Mutating a minibinder against a DUF6265 family protein

The target is a DUF6265 family protein from Maricaulis sp.

Target sequence: MQRFLMAGLCAAALGPAAQADRDDLSWLEGCWRGEGLGGVVSECWMAGSGGLMIGSFMLESGGELAFSEHLLIGEAGGVDGYHVKHFTSELVGWDSREEYVTFPLVGYSPGRAEWEGLIYEQSEDGALTISLDMRQEDGSVSTIVFTLSRTR

Starting minibinder: FEERKEELKERIEELKPKAEEKIKTSPEKQDYEWVRYMLQLNKAKLEKAETWYNLDAIAHFLEFAARMVA

Folding the sequences together gives this model.
């Protein structure tokens, strides 16, 4: 009897729900494109280890870059969430060096990722719907929805 | 620096009512609600601005916002 069967306890190398949870975001990897914000929205995601993802976003308007974003899904500043830095069309950062926007994690499920004020969801036809809550000065909240199609 | 900061503040206040008008009249009102939201955020960033980079980034967005609400 080969002792490799006991070494085949790769189940012991499989972390608990954390490794199963990586499949909850694998649907997001790749590139997406659609109309919104007065132009064309494009967004691409790259998967890393342990559920880490980085991404890029751009808004094009009139054939020109309006602004771009660098995106991080993971832990930053002690918060697990969706984090964003914004850049001008000349790659100048909007925020100070230590600042970025954070949407704290609410939860992942198959084809759906929810952060506080931000939802990513893949429909049955494969489209990506992004819902962003916008808090107005009067305290009311409105929501903008982007619908993107996979391009890669 | 302070003169440019005031100039940008005045530009934000000029654009706000234009965004509000688009919200009232456009079938794509959520795009203009987003512009209004971004003007609000950039006003807050302007109040905390400490570098010419901060002001340039705000100015760059305001040019885009102006085109959207034109």
């Amino acid at each position: 009897m080969q002792r490799f069967l006991m070494a085949g306890l790769c189940a012991a190398a499989l972390g608990p729900a954390a490794q199963a949870d990586r499949d909850d975001l694998s649907w997001l990897e790749g590139c997406w494109r659609g109309e919104g914000l007065g132009g064309v929205v494009s967004e691409c995601w790259m998967a890393g280890s342990g559920g880490l993802m980085i991404g890029s976003f751009m808004l094009e308007s009139g054939g020109e870059l309006a602004f771009s974003e660098h995106l991080l899904i993971g832990e930053a500043g002690g918060v697990d969430g969706y984090h964003v830095k914004h850049f001008t069309s000349e790659l100048v950062g909007w925020d100070s060096r230590e600042e970025y926007v954070t949407f704290p994690l609410v939860g992942y499920s198959p084809g759906r990722a929810e952060w506080e004020g931000l939802i990513y969801e893949q429909s049955e036809d494969g489209a990506l719907t992004i819902s962003l809550d916008m808090r107005q000065e009067d305290g009311s909240v409105s929501t903008i929805v982007f619908t993107l199609s996979r391009t890669r | 620096f302070e003169e440019r900061k005031e100039e940008l503040k005045e530009r934000i206040e000029e654009l706000k009512p234009k965004a509000e008008e688009k919200i009232k009249t456009s079938p794509e009102k959520q795009d203009y609600e987003w512009v209004r939201y971004m003007l609000q955020l950039n006003k807050a960033k302007l109040e905390k601005a400490e570098t010419w980079y901060n002001l340039d980034a705000i100015a760059h967005f305001l040019e885009f916002a102006a085109r959207m609400v034109a």

Every structure and effect here comes from a computer model's assessment of the interface, and none is measured.

The first variant is E33I. Glu33, on the binder's helix 2, only grazes the target's Met134, Gln136 and Ser142. What happens to predicted binding?

Result: It likely stays put. Ile33 rests against target Met134, while binder Met68 loses contact with target Leu37. The added hydrophobic contact brings no net benefit, so the starting sequence remains the working design.

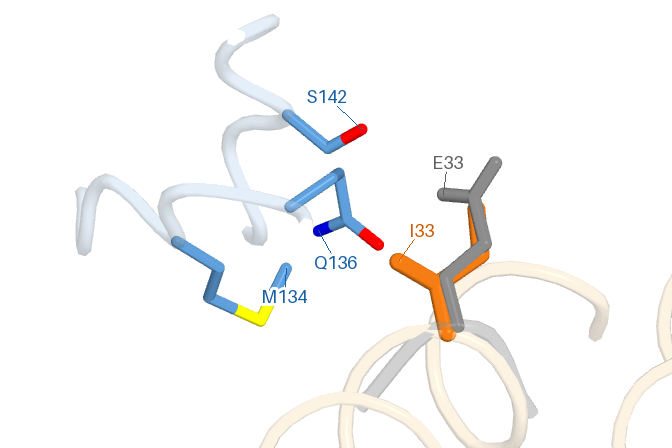
E33I near target Met134, Gln136 and Ser142, with the old side chain gray, the new one orange and target residues blue. The close-ups each come from a single predicted structure, whose polar contacts are dashed; the text follows the consensus of the predictions, so the two can differ.

F61D/F64K puts charges in place of two rings on helix 3. Phe61 lies against target Trp94, and Phe64 against target Leu59 and Ala66. Is the binder predicted to become less sticky?

Result: Yes, it is likely less sticky, and both mutations are dropped. The model cannot place the binder reliably. Burying charges against hydrophobic side chains is probably costly, though neither mutation can be blamed alone.

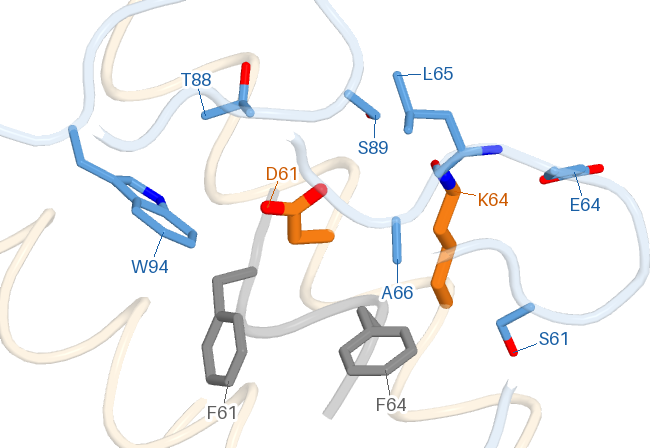
F61D/F64K, with target residues including Ala66, Thr88 and Trp94.

R36Q removes the charge from a helix 2 arginine that hydrogen-bonds to target Gln136. How would you characterise the predicted outcome?

Result: Binding is expected to be essentially unchanged, and Arg36 stays. Gln36 touches Gln136 without the hydrogen bond. Elsewhere, binder Gln30 gains a bond to the backbone of target Thr143, and binder Met68 leaves target Leu37. The arginine's bond appears dispensable.

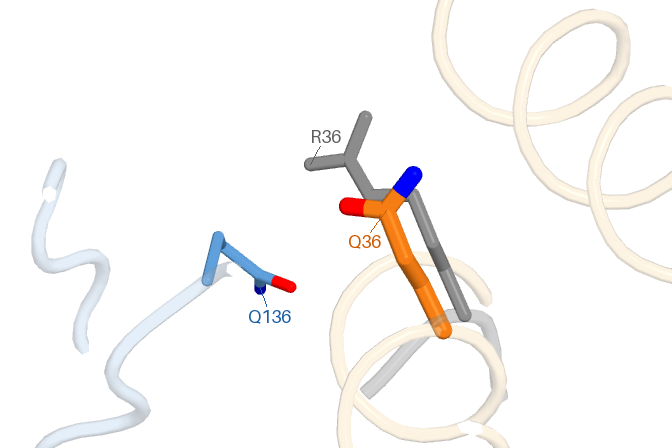
R36Q beside target Gln136.

F64H puts a smaller, more polar ring where binder Phe64 meets Leu59 and Ala66 on the target's strands. What happens to binding in the model?

Result: It likely holds steady, and Phe64 is retained. His64 keeps both contacts and hydrogen-bonds to the backbone of target Leu37. Binder Met68 reaches target Gly38, but binder Asp31 loses its hold on Leu37 and Gly38. The gains and losses at this loop may cancel.

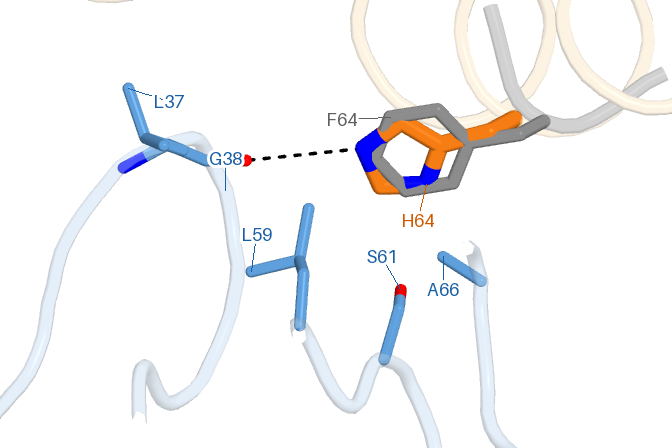
F64H among target Leu37, Gly38, Leu59, Ser61 and Ala66.

E33T places a short, neutral side chain where binder Glu33 brushes target Met134, Gln136 and Ser142. Is the binder expected to lose stickiness?

Result: No, it is predicted to be about equally sticky, and Glu33 stays. Like isoleucine, threonine settles against Met134 while binder Met68 loses target Leu37. This position seems tolerant of quite different chemistry.

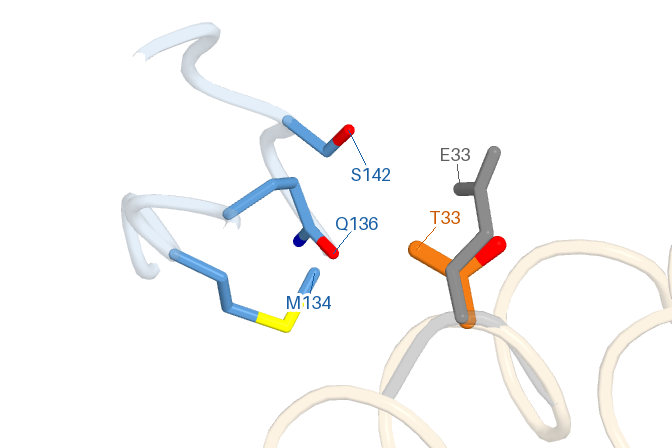
E33T near target Met134, Gln136 and Ser142.

N54H enlarges a helix 3 residue that skims Trp94 and Ser96 in a target loop. How would you describe the modelled outcome?

Result: Predicted binding is about the same, so the mutation is left behind. His54 makes firmer contact with Ser96, and the contact between binder Met68 and target Leu37 disappears. A small serine probably offers a ring little surface to bury.

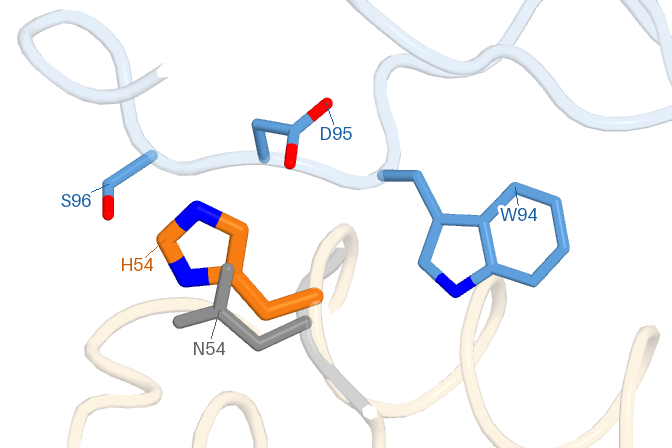
N54H beside target Trp94, Asp95 and Ser96.

Q30M/W34M brings two methionines into helix 2. Gln30 touches target Ile144 and hydrogen-bonds to the backbone of target Val145, while Trp34 covers the target's Leu37, Phe67, Met134 and Ile144. Where does predicted binding go?

Result: It likely stays level, and neither mutation is kept. Met30 loses the backbone bond but touches target Ser142 and Ile144, and binder Glu33 gains a hydrogen bond to Ser142. Met34 keeps the tryptophan's partners except Phe67, suggesting that a flexible hydrophobic chain can cover much of this patch.

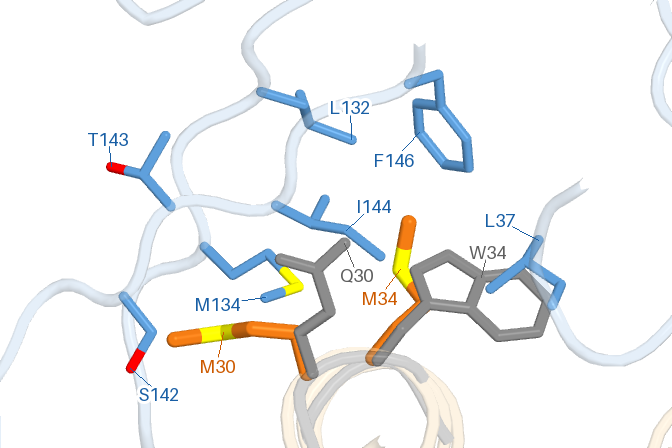
Q30M/W34M, with target residues including Leu37, Met134, Ser142 and Ile144.

L41K swaps a hydrophobic side chain for a positive one on helix 2, where Leu41 has no consistent contact with the target. Does the modelled binder become less sticky?

Result: No, it is predicted to become stickier, and L41K enters the working design. Lys41 has no consistent target contact either, so the contacts do not explain the gain. Longer-range attraction to this acidic target is one possibility.

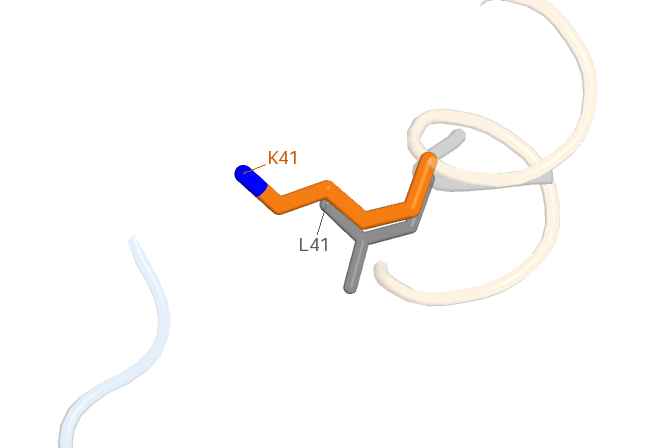
L41K, with no target residue close enough to be drawn.

E33Q/F64T is made on the new working design. Binder Glu33 lightly touches target Met134, Gln136 and Ser142, and binder Phe64 sits on target Leu59 and Ala66. How would you characterise the predicted effect?

Result: Binding is likely impaired, and the pair is rejected. Gln33 keeps the same faint contacts, but Thr64 loses Leu59 and hardly reaches Ala66. The salt bridge from binder Lys16 to target Glu137 also goes. Since other changes at position 33 are tolerated, the missing ring is the likelier cause, though it is not tested alone.

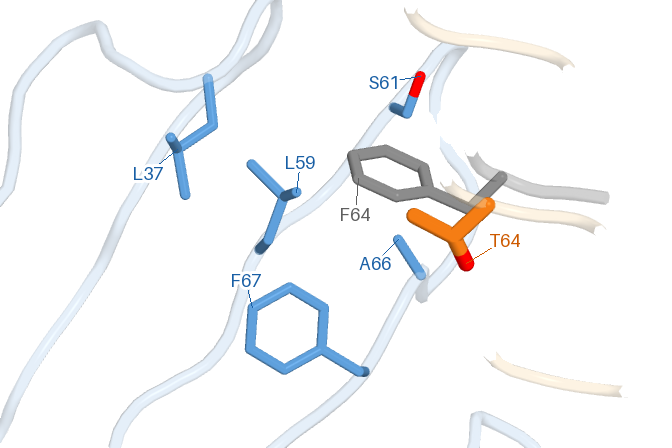
F64T among target Leu37, Leu59, Ser61, Ala66 and Phe67.

R36L/Y37T changes neighbours on helix 2. Arg36 hydrogen-bonds to target Gln136, and Tyr37 leans on target Met134. What happens to predicted binding?

Result: It likely goes down, and the working design stands. No dependable arrangement of the complex emerges. Leucine's side chain cannot hydrogen-bond and threonine offers much less surface than tyrosine, so together they may loosen the hold on this target strand.

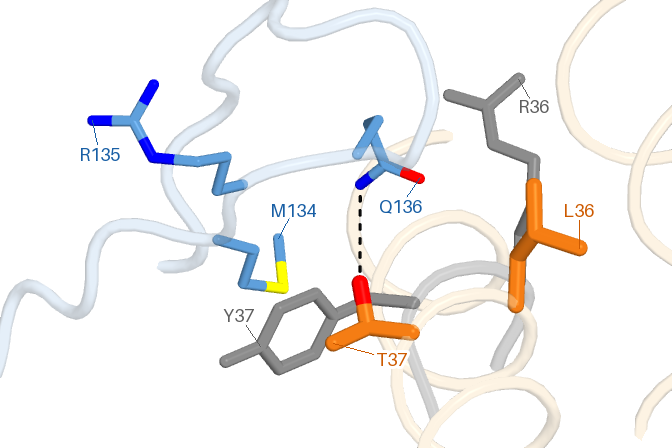
R36L/Y37T beside target Met134, Arg135 and Gln136.

A57M/F64Y enlarges two helix 3 residues: Ala57, which sits against target Trp94, and Phe64, which meets target Leu59 and Ala66. Is the binder predicted to be less sticky?

Result: Yes, far less sticky in the model, and both mutations are discarded. The binder's placement becomes uncertain. Methionine may crowd Trp94, or tyrosine's hydroxyl may be buried without a partner, but this variant cannot separate the two.

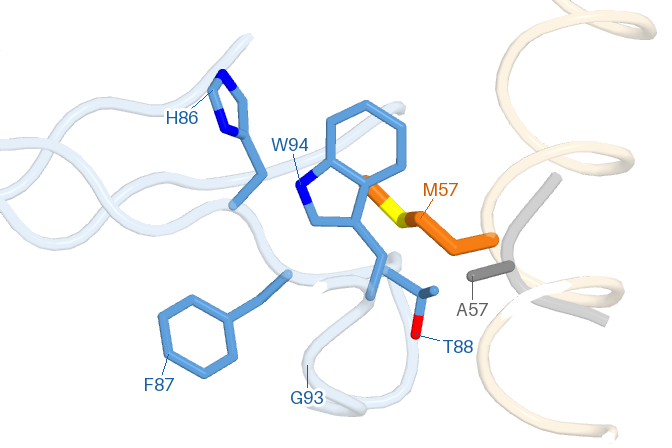
A57M among target His86, Phe87, Thr88, Gly93 and Trp94.

Q30E/K45E adds two glutamates to helix 2. Gln30 currently touches target Ile144 and bonds to the target backbone at Thr143 and Val145, while Lys45 forms a salt bridge with target Asp95. How would you describe the computed outcome?

Result: Impaired binding is predicted, and neither mutation is carried forward. The model does not settle on a trustworthy complex. Glu45 may repel Asp95, and extra negative charge probably suits an acidic target poorly, although each mutation's share is unknown.

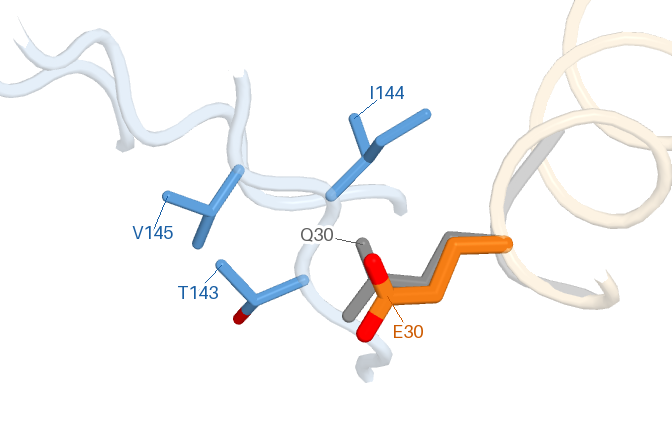
Q30E beside target Thr143, Ile144 and Val145.

E13K/H60Q spans two helices. Glu13, on helix 1, has no lasting target contact, and His60, on helix 3, rests on Thr88 and Glu90 in a target loop. What happens to binding in the model?

Result: It likely goes up, and both mutations join L41K in the working design. Gln60 still touches Thr88 and hydrogen-bonds to the backbone and side chain of target Ser89, while binder Phe64 gains contact with target Ser61. Lys13 finds no regular partner. The new bonds, the more positive charge or both could be responsible.

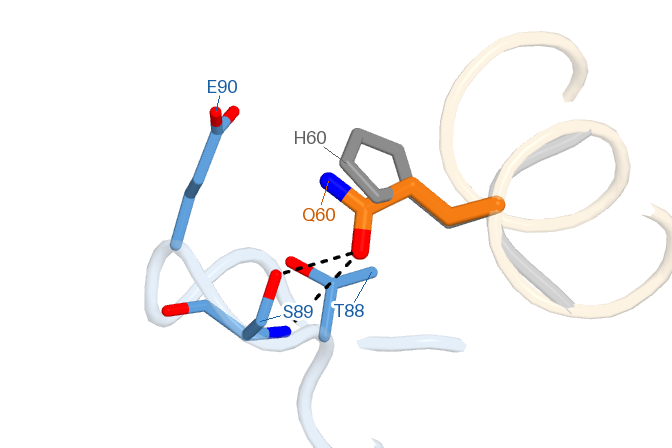
H60Q beside target Thr88, Ser89 and Glu90.

A65F adds a large ring to helix 3 at Ala65, which makes no regular contact with the target. Is the binder expected to become less sticky?

Result: No, it is predicted to become far stickier, and A65F is kept. Phe65 does not steadily touch the target either. However, binder Lys41 now lies against target Trp94, binder Asn42 hydrogen-bonds to that tryptophan, and binder Asp31 bonds to the backbone of target Gly38. Binder Gln60 loses its bonds to target Ser89, and binder Met68 leaves target Leu37. The ring may work indirectly, adjusting how the helices pack and present helix 2 to the target.

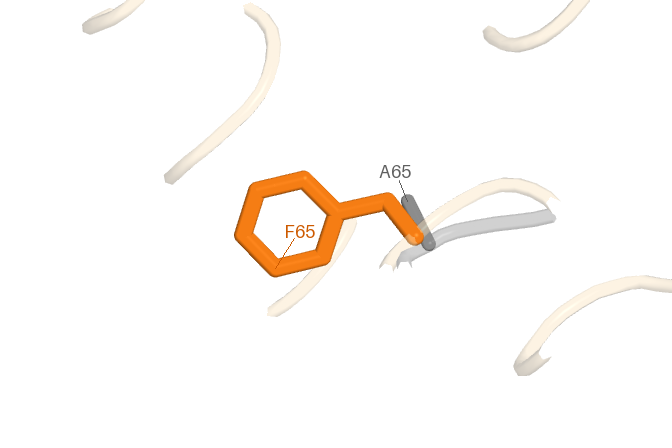
A65F, with no target residue near enough to be shown.

A44K/T51E adds opposite charges at Ala44, on helix 2, and Thr51, in the following binder loop. Neither residue consistently meets the target. How would you characterise the predicted outcome?

Result: Binding is likely about unchanged, and the pair is set aside. Neither new side chain engages the target, and binder Tyr53 loses its contacts with target Val92 and Gly93, which suggests those contacts are not critical.

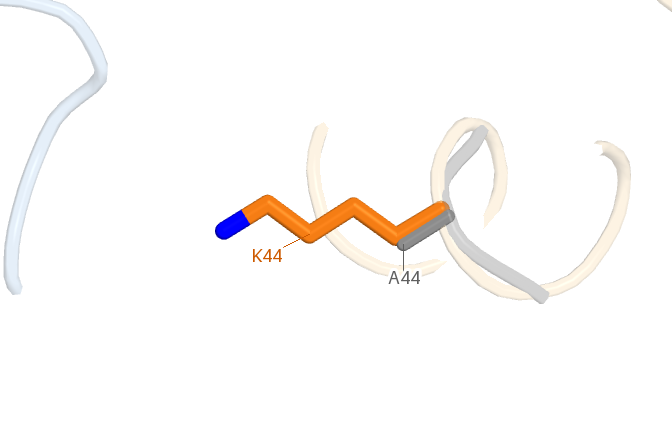
A44K, with no target residue close enough to appear.

Q60S shortens binder Gln60, which in the working design touches and hydrogen-bonds to target Thr88 and Glu90. What happens to predicted binding?

Result: It likely stays put, and Gln60 remains. Ser60 keeps only the packing against Thr88, and binder Tyr53 loses target Gly93. Glutamine's hydrogen bonds therefore seem to add little in this setting.

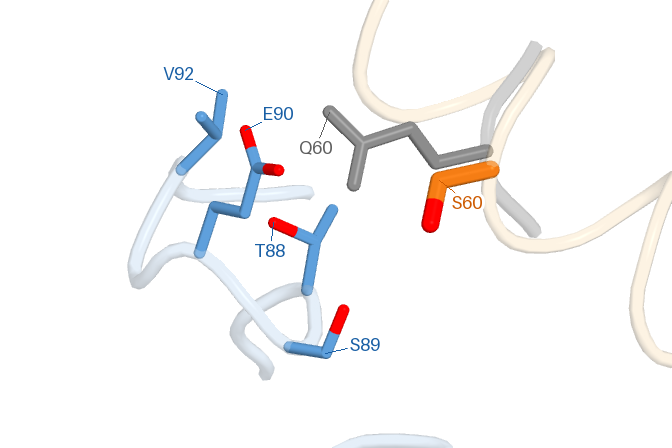
Q60S near target Thr88, Ser89, Glu90 and Val92.

The best design overall carries E13K/L41K/H60Q/A65F. Its interface is modelled with confidence, and it is predicted to bind far better than the start.

Final sequence: FEERKEELKERIKELKPKAEEKIKTSPEKQDYEWVRYMLQKNKAKLEKAETWYNLDAIAQFLEFFARMVA

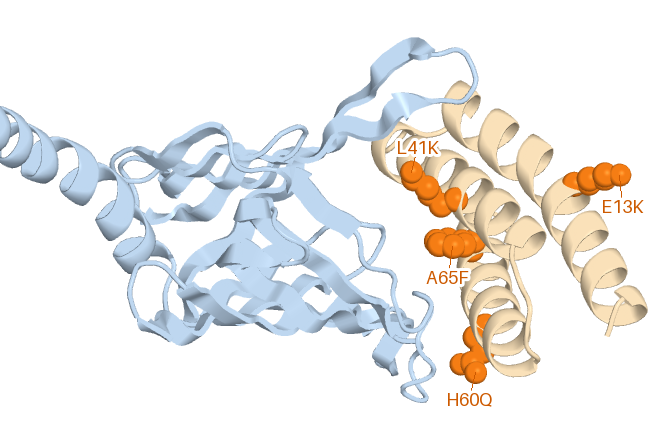
The final complex, with the target pale blue, the binder pale orange and the side chains of E13K/L41K/H60Q/A65F as orange spheres.

The predictions favor a binder that covers the target's hydrophobic surfaces with helices 2 and 3. Binder Trp34 and Tyr37 cover the area around target Met134, with methionine tolerated at 34 alongside Q30M. Binder Met38, Lys41, Asn42, Lys45, Ala57 and Phe61 surround target Trp94. Binder position 64 appears to suit phenylalanine or histidine against target Leu59 and Ala66.

Around this core, the predictions lean toward positive charge: binder Lys16 and Lys45 end up paired with target Glu137 and Glu99, and two improving variants add a lysine. Binder positions 33, 36, 54 and 60 accept some variety. The largest predicted gain comes from phenylalanine at 65, outside the direct contacts.

The changes to avoid, all seen only in paired mutations, are charges at binder positions 61 and 64, threonine in place of the ring at 37 or 64, added bulk at 57 together with tyrosine at 64, and glutamates at 30 and 45.